Worked Problems in Nanobody Design Against a START-like Domain

The target is a START-like domain-containing protein from Flavobacteriales; the sequence shown may be one domain of it. START-family domains are best known for enclosing lipids and other greasy ligands in a central pocket.

Target sequence: MHTDKIKYELEFVIHASPQLLYQYISSPSGLSGWYADNVNVQGDIYTFIWDEAEEKAKLLRKKMDELVKFRWLHVEDDSYFEMRIVVDEITKDVSLIITDFADDEIEMQESKMLWNNQIAELKHVLGSI

The site is built around the target's long helix from Glu105 to Gln118, which offers nonpolar side chains (Ile106, Met113, Leu114, Trp115) among acidic and polar ones. Beside it lie Tyr35, Trp50, Asp51, Glu55 and Trp72. The binder is a nanobody, numbered sequentially along its chain.

Starting nanobody: EVQLVESGGGLVQAGGFLRLSCELRGSTFSTSIMAWFRQAPGKEREFVAGMTGSGTSEEFVKGRFTISRDNAKSTVYLQMSSLKPEDTAIYFCARIRPRPPRPSSLAPDYWGRGTQVTVSS

In silico complex, binder last:
Amino acid sequence: MHTDKIKYELEFVIHASPQLLYQYISSPSGLSGWYADNVNVQGDIYTFIWDEAEEKAKLLRKKMDELVKFRWLHVEDDSYFEMRIVVDEITKDVSLIITDFADDEIEMQESKMLWNNQIAELKHVLGSI
Amino acid sequence: EVQLVESGGGLVQAGGFLRLSCELRGSTFSTSIMAWFRQAPGKEREFVAGMTGSGTSEEFVKGRFTISRDNAKSTVYLQMSSLKPEDTAIYFCARIRPRPPRPSSLAPDYWGRGTQVTVSS
């Protein structure tokens, strides 16, 4: 992997089963509930749609009930973003671990704020089920 | 039409205080992510502080700058304390539609015109 970007992780406790959480981080309908306004999938290419913007990412890896890993198509290095589900063996807490990359410390802090915002929306959507 | 109207900049001596204000007009404030950026001469614009609609905030200038918001006035504030000459910059208010980080679209969707802050020694 060759990138000068800063890799960072965020961890959130999510009150949902791993199977339900996986649906919301992997499927077009699930992702459309919190991550984007709409999501289309063709093969391993995800198209994420926000009002005025469209971004395409390649699904690099998936493992049922455990993780999805993406790379934005226009990115020219080995950076990616990943959402991974972990269950604590003792407490049985379900956590969502976000791995992402930022160009520098300032961008990383901005990105953390954005992730926090969207994870709050995910928690809201999951709590209304 | 969305507008961001900044105020509160000016000249201040080192160690001083300023409070910047930014009113969002023409869009829903309560769900907007509001942020402050700054640009010093010859440097790129950089993130200073941001606050989500739910009240989660991030401040990059440790312990000296605090962001707050008043939904009734559709206004976000930047309280600046213990100002230093290196804080001299044009300060921009920005509005970010709620969204995750994206490589080509991390920039805010609306910018104010900016307000000058000058910190003299």

Its CDR1, CDR2 and framework residues meet mainly the helix, while CDR3 reaches both the helix and the tryptophan-rich surface beside it. Every structure and every effect on binding described here is computed from models, and none has been tested at the bench. The starting nanobody is the first reference; a substitution is carried forward only when its trial replaces the reference.

1. Problem: Ile33 in CDR1 and Met51 in CDR2 both lie near target Met113. What does Ile33Val/Met51Glu do? Solution: It underperforms the reference in silico. Ile33 packs against Met113 and Asn117, and Met51 only grazes Met113; neither new side chain is placed reliably. Valine is smaller and glutamate is charged, so a weaker nonpolar contact is a plausible cause, though the pair cannot be separated. The reference stays.

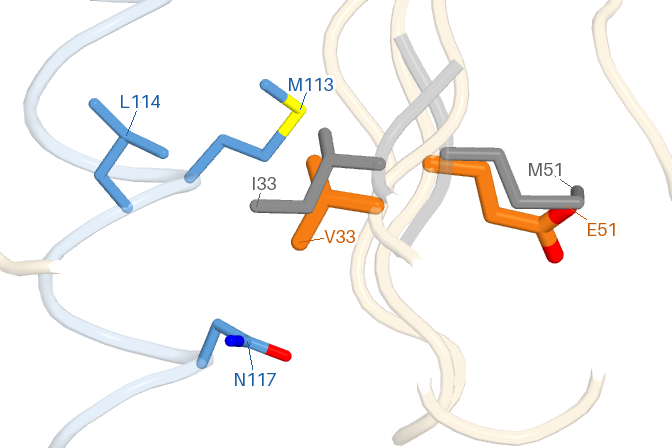
Ile33Val/Met51Glu near target Met113, Leu114 and Asn117, with the old side chains gray, the new ones orange and the target's residues blue. Only one of the repeated predictions is pictured each time, with dashes for its possible hydrogen bonds; a bond that most other predictions lack is treated as absent in the text.

2. Problem: Two CDR3 residues change together in Arg99Leu/Pro103Ala. Can smaller, uncharged side chains serve here? Solution: The double variant falls far behind the reference in silico. Arg99 packs on target Trp50, and its backbone hydrogen-bonds to Gln118; Pro103 packs on Trp72. The model settles on no dependable position for either replacement. Losing the arginine's charge and the proline's ring may both matter, but their shares are unknown. The reference stays.

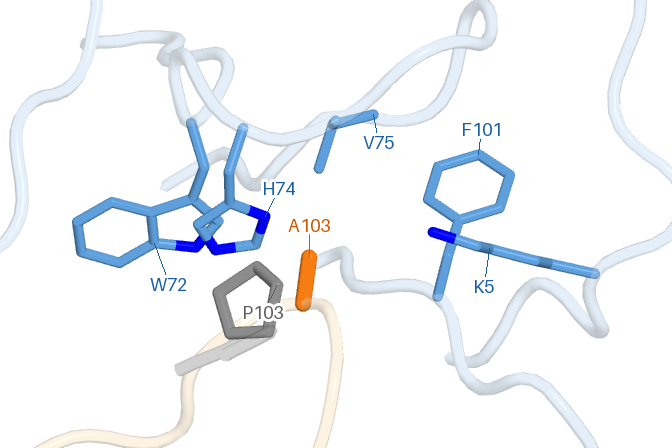
Pro103Ala, with target residues Lys5, Trp72, His74, Val75 and Phe101.

3. Problem: Ser104 and Ser105 are neighbors in CDR3. How does the design respond to Ser104Leu/Ser105Arg? Solution: It underperforms in silico. Ser104 hydrogen-bonds to target Glu55, whereas Ser105 has no steady contact, and the variant's contacts cannot be read with confidence. Leucine's side chain cannot hydrogen-bond, which may explain part of the loss; what Arg105 contributes remains open. The reference stays.

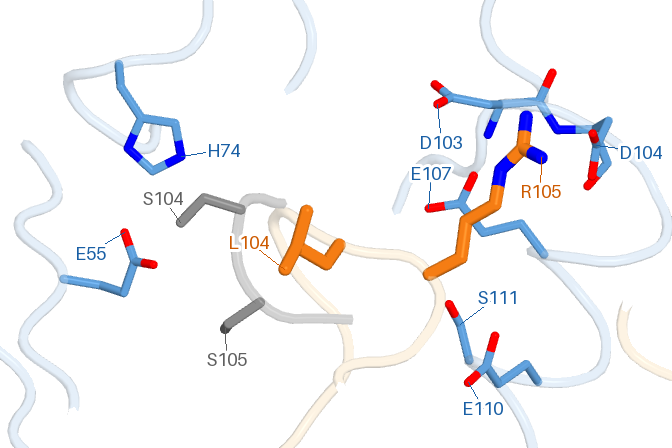
Ser104Leu/Ser105Arg laid onto the earlier design's pose, near target Glu55, His74, Asp103, Asp104, Glu107, Glu110 and Ser111.

4. Problem: Pro101 sits in CDR3 against the helix, and Asp109 lies later in the same loop. What follows from Pro101Lys/Asp109Gln? Solution: The variant underperforms by a wide margin in silico. Pro101 packs on target Ser111, Leu114 and Trp115, while Asp109 touches nothing steadily. No trustworthy contacts emerge for the new pair. Lysine is longer than proline and charged, and either trait may suit this largely nonpolar spot poorly. The reference stays.

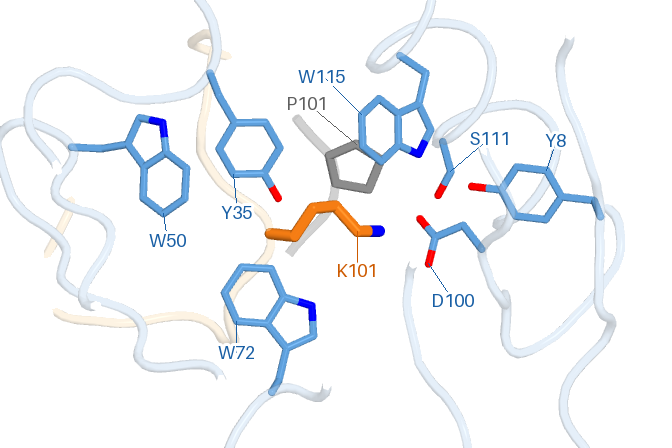
Pro101Lys laid onto the earlier design's pose, near target Tyr8, Tyr35, Trp50, Trp72, Asp100, Ser111 and Trp115.

5. Problem: Arg102 and Pro103 are adjacent in CDR3. Would two aromatic side chains work, as in Arg102Tyr/Pro103Tyr? Solution: They do not in silico, where the variant trails the reference heavily. Arg102 packs on target Trp50 and Glu55, and Pro103 on Trp72; the tyrosines have no settled placement. Tyrosine is much bulkier than proline, which may disturb the contact with Trp72, but this pair does not show which change costs more. The reference stays.

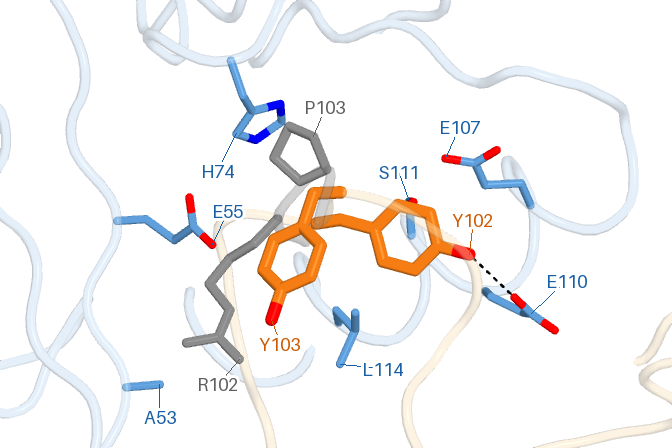
Arg102Tyr/Pro103Tyr, with target residues Ala53, Glu55, His74, Glu107, Glu110, Ser111 and Leu114.

6. Problem: Arg99 returns, this time alone, as Arg99Ile. Is a nonpolar, branched side chain acceptable beside target Trp50? Solution: It underperforms in silico. The arginine's packing on Trp50 and its backbone hydrogen bond to Gln118 are the contacts at stake, and isoleucine's own contacts are too uncertain to describe. Isoleucine brings neither charge nor an aromatic ring, a possible reason for the poorer result. The reference stays.

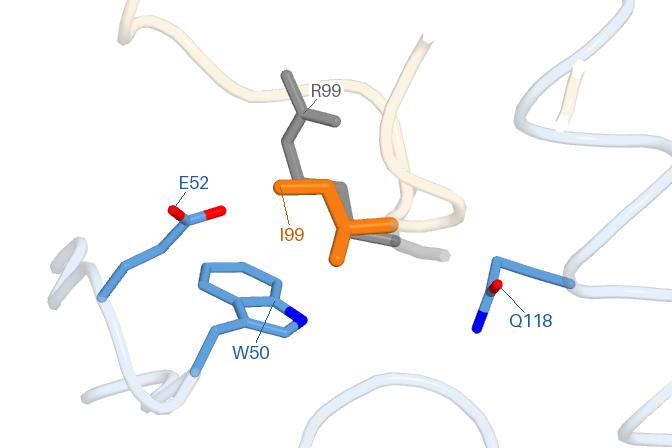
Arg99Ile, with target residues Trp50, Glu52 and Gln118.

7. Problem: Thr52Trp/Pro100Ala enlarges a CDR2 residue and trims a CDR3 one. How does the exchange fare? Solution: It is far worse than the reference in silico. Thr52 packs on target Asn117, and Pro100 on Tyr35, Trp50 and Gln118. The variant's arrangement at both positions is unresolved. Tryptophan may be too large beside Asn117, and alanine offers less surface to the aromatic residues; the trial alone cannot divide the blame. The reference stays.

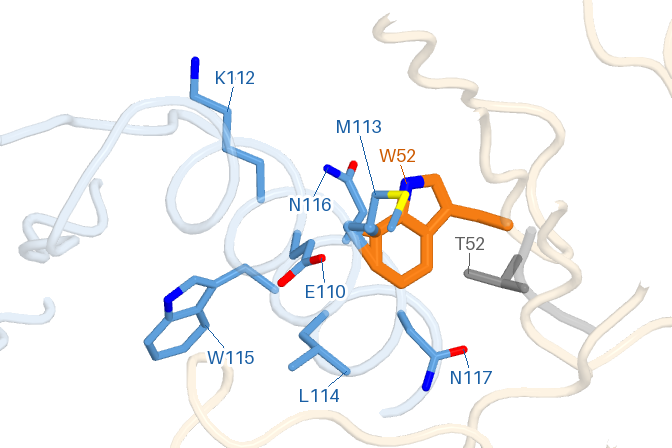
Thr52Trp, with target residues Glu110, Lys112, Met113, Leu114, Trp115, Asn116 and Asn117.

8. Problem: Pro103 in CDR3 changes by itself in Pro103Leu. Can another nonpolar side chain do its job? Solution: Apparently not, since the variant underperforms severely in silico. Proline packs on target Trp72, but the model cannot fix leucine's contacts there. Leucine is also nonpolar, so greasiness alone seems insufficient; proline's compact, rigid ring may be what suits the spot. The reference stays.

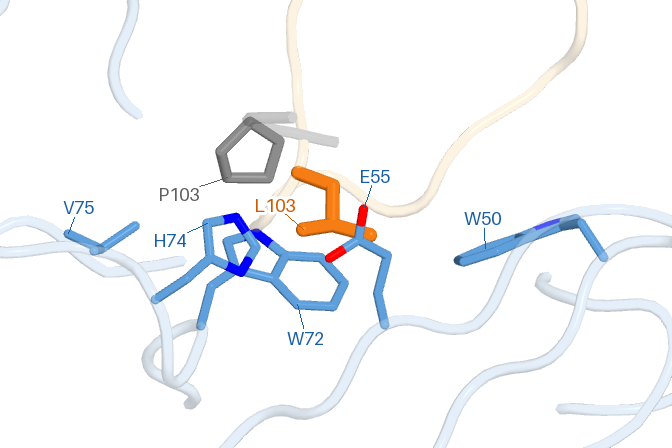
Pro103Leu laid onto the earlier design's pose, near target Trp50, Glu55, Trp72, His74 and Val75.

9. Problem: Pro100Ala now stands alone, without the change at Thr52. What does trimming this CDR3 proline do? Solution: It underperforms in silico, though less severely than Thr52Trp/Pro100Ala. Pro100 packs on target Tyr35, Trp50 and Gln118, and the model leaves alanine's contacts undefined. Alanine's smaller side chain probably covers less of the aromatic surface. The comparison also suggests that Thr52Trp adds harm of its own. The reference stays.

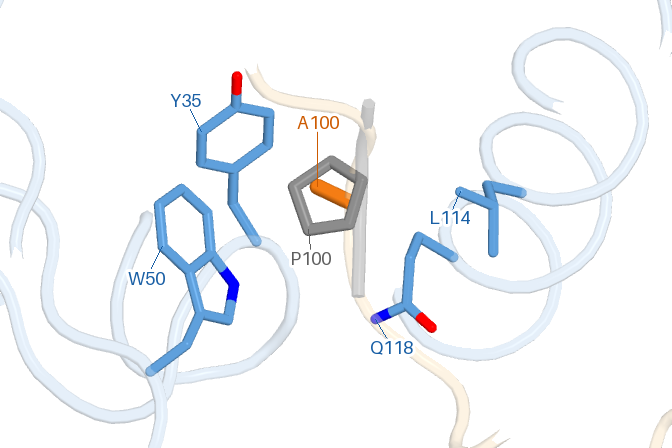
Pro100Ala, with target residues Tyr35, Trp50, Leu114 and Gln118.

10. Problem: Arg99His/Ser104Arg places a ring at one CDR3 position and a positive charge at another. Do they help? Solution: The variant performs about level with the reference in silico. His99 still packs on target Trp50, but the backbone hydrogen bond to Gln118 is no longer seen. Arg104 replaces serine's hydrogen bond to Glu55 with a salt bridge, and Arg102 gains packing on Trp72. These gains and losses may roughly cancel. The reference stays.

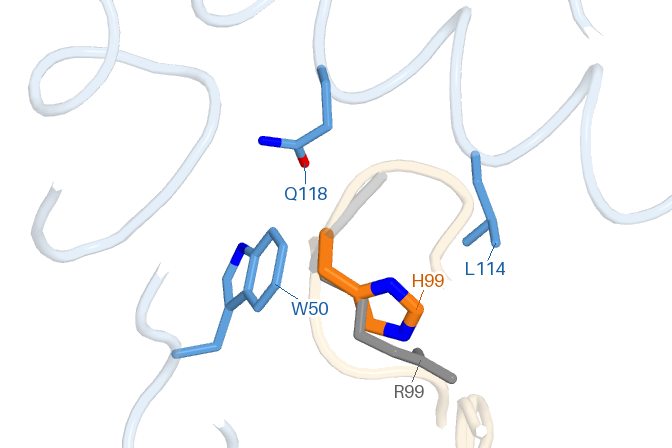
Arg99His, with target residues Trp50, Leu114 and Gln118.

11. Problem: Arg99Tyr/Asp109Pro tests a larger ring near target Trp50 and a proline late in CDR3. What changes? Solution: The predicted result matches the reference closely, although the pose shifts. Tyr99 packs on Trp50 and Ala53, without the former backbone hydrogen bond to Gln118, and Pro109 newly packs on Glu110. Ile33 gains Leu114, and Phe37 and Arg45 gain Ile106; Phe47 loses Glu110, Phe60 loses Ile106 and Arg97 loses Asp51. The exchanges may offset one another. The reference stays.

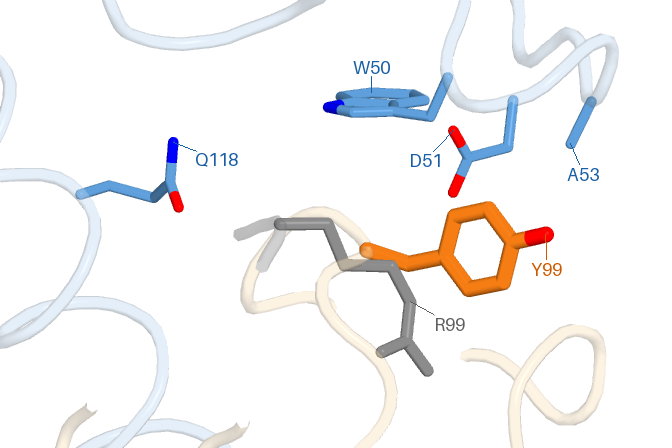
Arg99Tyr, with target residues Trp50, Asp51, Ala53 and Gln118.

12. Problem: Ser104Met/Asp109Leu puts two nonpolar side chains into CDR3. Does the site welcome them? Solution: The variant underperforms in silico. Ser104 hydrogen-bonds to target Glu55, while Asp109 has no steady contact in the reference. Neither new residue can be located with confidence. Methionine is a poor substitute for serine's polar group beside an acid, a likely part of the loss, but Leu109 may contribute too. The reference stays.

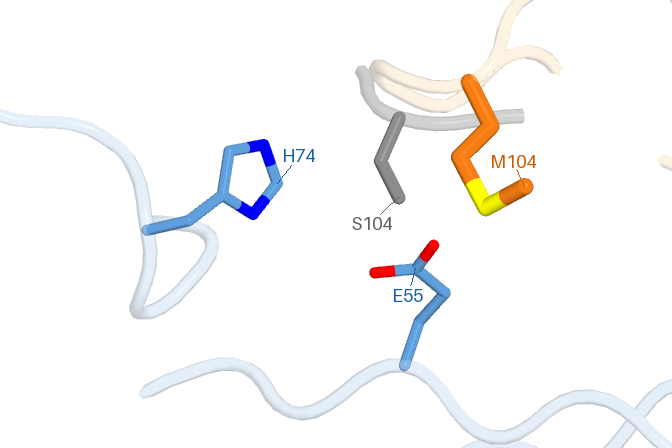
Ser104Met, with target residues Glu55 and His74.

13. Problem: Ile33Tyr/Arg99Leu alters CDR1 and CDR3 at once. Can tyrosine at 33 go with leucine at 99? Solution: The pairing is much worse than the reference in silico. Ile33 packs on target Met113 and Asn117, and Arg99 on Trp50, with a backbone hydrogen bond to Gln118. The replacements' contacts are not reliably modeled. Tyrosine is bulkier and more polar than isoleucine, and leucine lacks arginine's charge; both may weigh on the result. The reference stays.

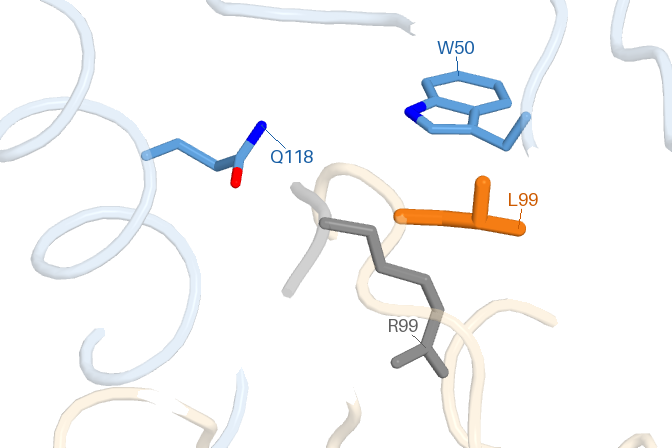
Arg99Leu, with target residues Trp50 and Gln118.

14. Problem: Arg102 in CDR3 loses its whole side chain in Arg102Gly. What happens around target Trp50 and Glu55? Solution: The variant outperforms the reference in silico. Arg102 packs on both residues, while Gly102 makes only slight contact with Glu55 and Trp72. Meanwhile Arg99 gains a salt bridge with Glu55, and Pro100 gains packing on Trp115. Removing one bulky, charged side chain may leave room for its neighbors. Arg102Gly is carried forward in the new reference.

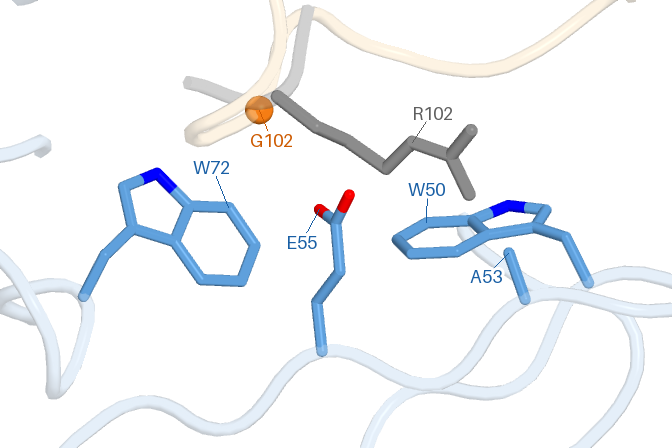
Arg102Gly, with target residues Trp50, Ala53, Glu55 and Trp72.

15. Problem: With Gly102 in place, Pro101Leu revisits the CDR3 proline against the helix. Is a nonpolar replacement enough? Solution: It underperforms by a wide margin in silico. Pro101 packs on target Ser111, Leu114 and Trp115, whereas leucine's contacts stay unclear. Being nonpolar evidently does not suffice here; leucine, like lysine, is longer and more flexible than proline, which may be the problem. The reference stays.

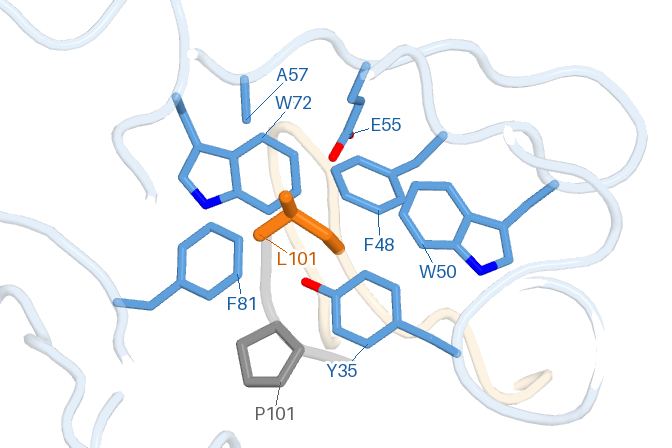
Pro101Leu laid onto the earlier design's pose, near target Tyr35, Phe48, Trp50, Glu55, Ala57, Trp72 and Phe81.

16. Problem: Leu106Thr/Pro108Ala shrinks two side chains late in CDR3. Does the interface miss them? Solution: It does not seem to, as the variant outperforms the reference in silico. Leu106 packs on target Glu110 and Leu114 in the reference, but Thr106 has no steady contact, and position 108 has none before or after. The listed contacts therefore do not explain the gain, nor show which substitution matters. Both join Gly102 in the new reference.

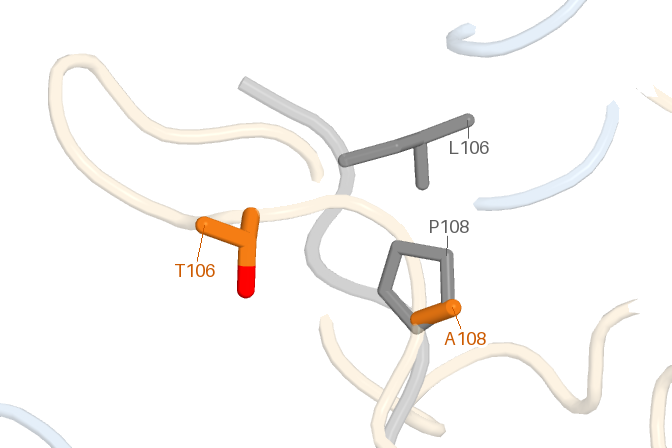
Leu106Thr/Pro108Ala, with the old binder laid onto the new pose and no target residue close enough to be drawn.

17. Problem: Glu58Tyr/Ser105Arg changes CDR2 and CDR3 together. How do an aromatic ring and a positive charge meet the helix? Solution: The variant outperforms the reference in silico. Glu58 packs on target Lys112 and Met113; Tyr58 keeps both, adds Asn116 and hydrogen-bonds to it. Ser105 has no steady contact, whereas Arg105 forms salt bridges with Glu107 and Glu110. Opposite charges plausibly help at 105, but the credit cannot be divided. Both substitutions are carried forward.

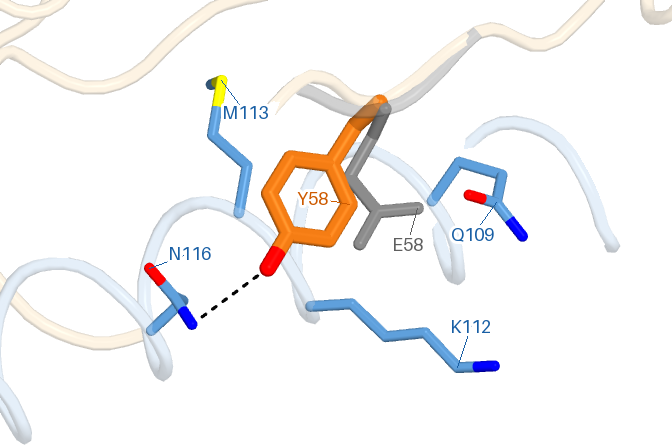
Glu58Tyr, with target residues Gln109, Lys112, Met113 and Asn116.

The last reference is the best design overall, and it is predicted to be far better than the start. It carries Glu58Tyr, Arg102Gly, Ser105Arg, Leu106Thr and Pro108Ala.

Final nanobody: EVQLVESGGGLVQAGGFLRLSCELRGSTFSTSIMAWFRQAPGKEREFVAGMTGSGTSYEFVKGRFTISRDNAKSTVYLQMSSLKPEDTAIYFCARIRPRPPGPSRTAADYWGRGTQVTVSS

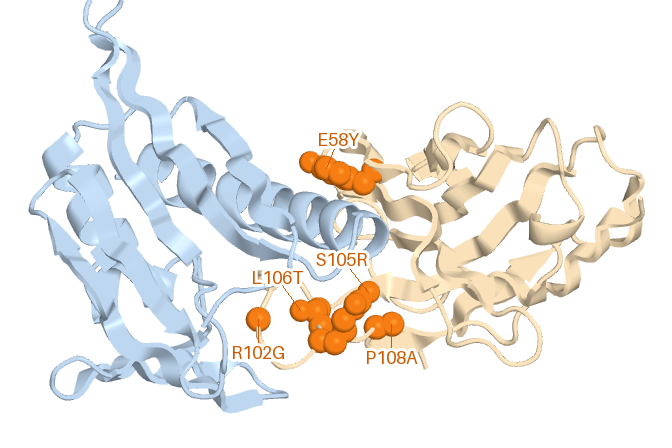
The whole final complex, with the target pale blue, the binder pale orange and the side chains that differ from the start shown as orange spheres.

What this target wants from a binder

The predictions favor compact prolines at binder positions 100, 101 and 103, set against target Tyr35, Trp50, Trp72, Leu114 and Trp115. Single substitutions at each of them lose ground, and other nonpolar side chains do not make up for proline at 101 or 103.

At 99, arginine is favored: in the final model it packs on Trp50 and forms salt bridges with Glu52 and Glu55. Histidine and tyrosine hold level, though only alongside other changes, while isoleucine alone does worse and leucine appears only in losing pairs. At 102, glycine is preferred to arginine. Position 104 seems to need a polar or positive side chain near Glu55, since leucine and methionine both occur in weaker variants, each with a companion change.

Facing the helix, the predictions favor a nonpolar Ile33 against Met113, an aromatic Tyr58 near Met113 and Asn116, and a positive Arg105 near Glu107 and Glu110. The last two arrive together, and Arg105 also appears in a losing pair with Ser104Leu, so its separate value is uncertain. Framework residues Phe47 and Phe60 add packing around Ile106 and Met113 but are never varied.

What to avoid, on this evidence, is replacing the CDR3 prolines, placing a plain aliphatic side chain at 99, or crowding position 52 with tryptophan. Small residues at 106 and 108 are favored as a pair, for reasons the contacts leave open.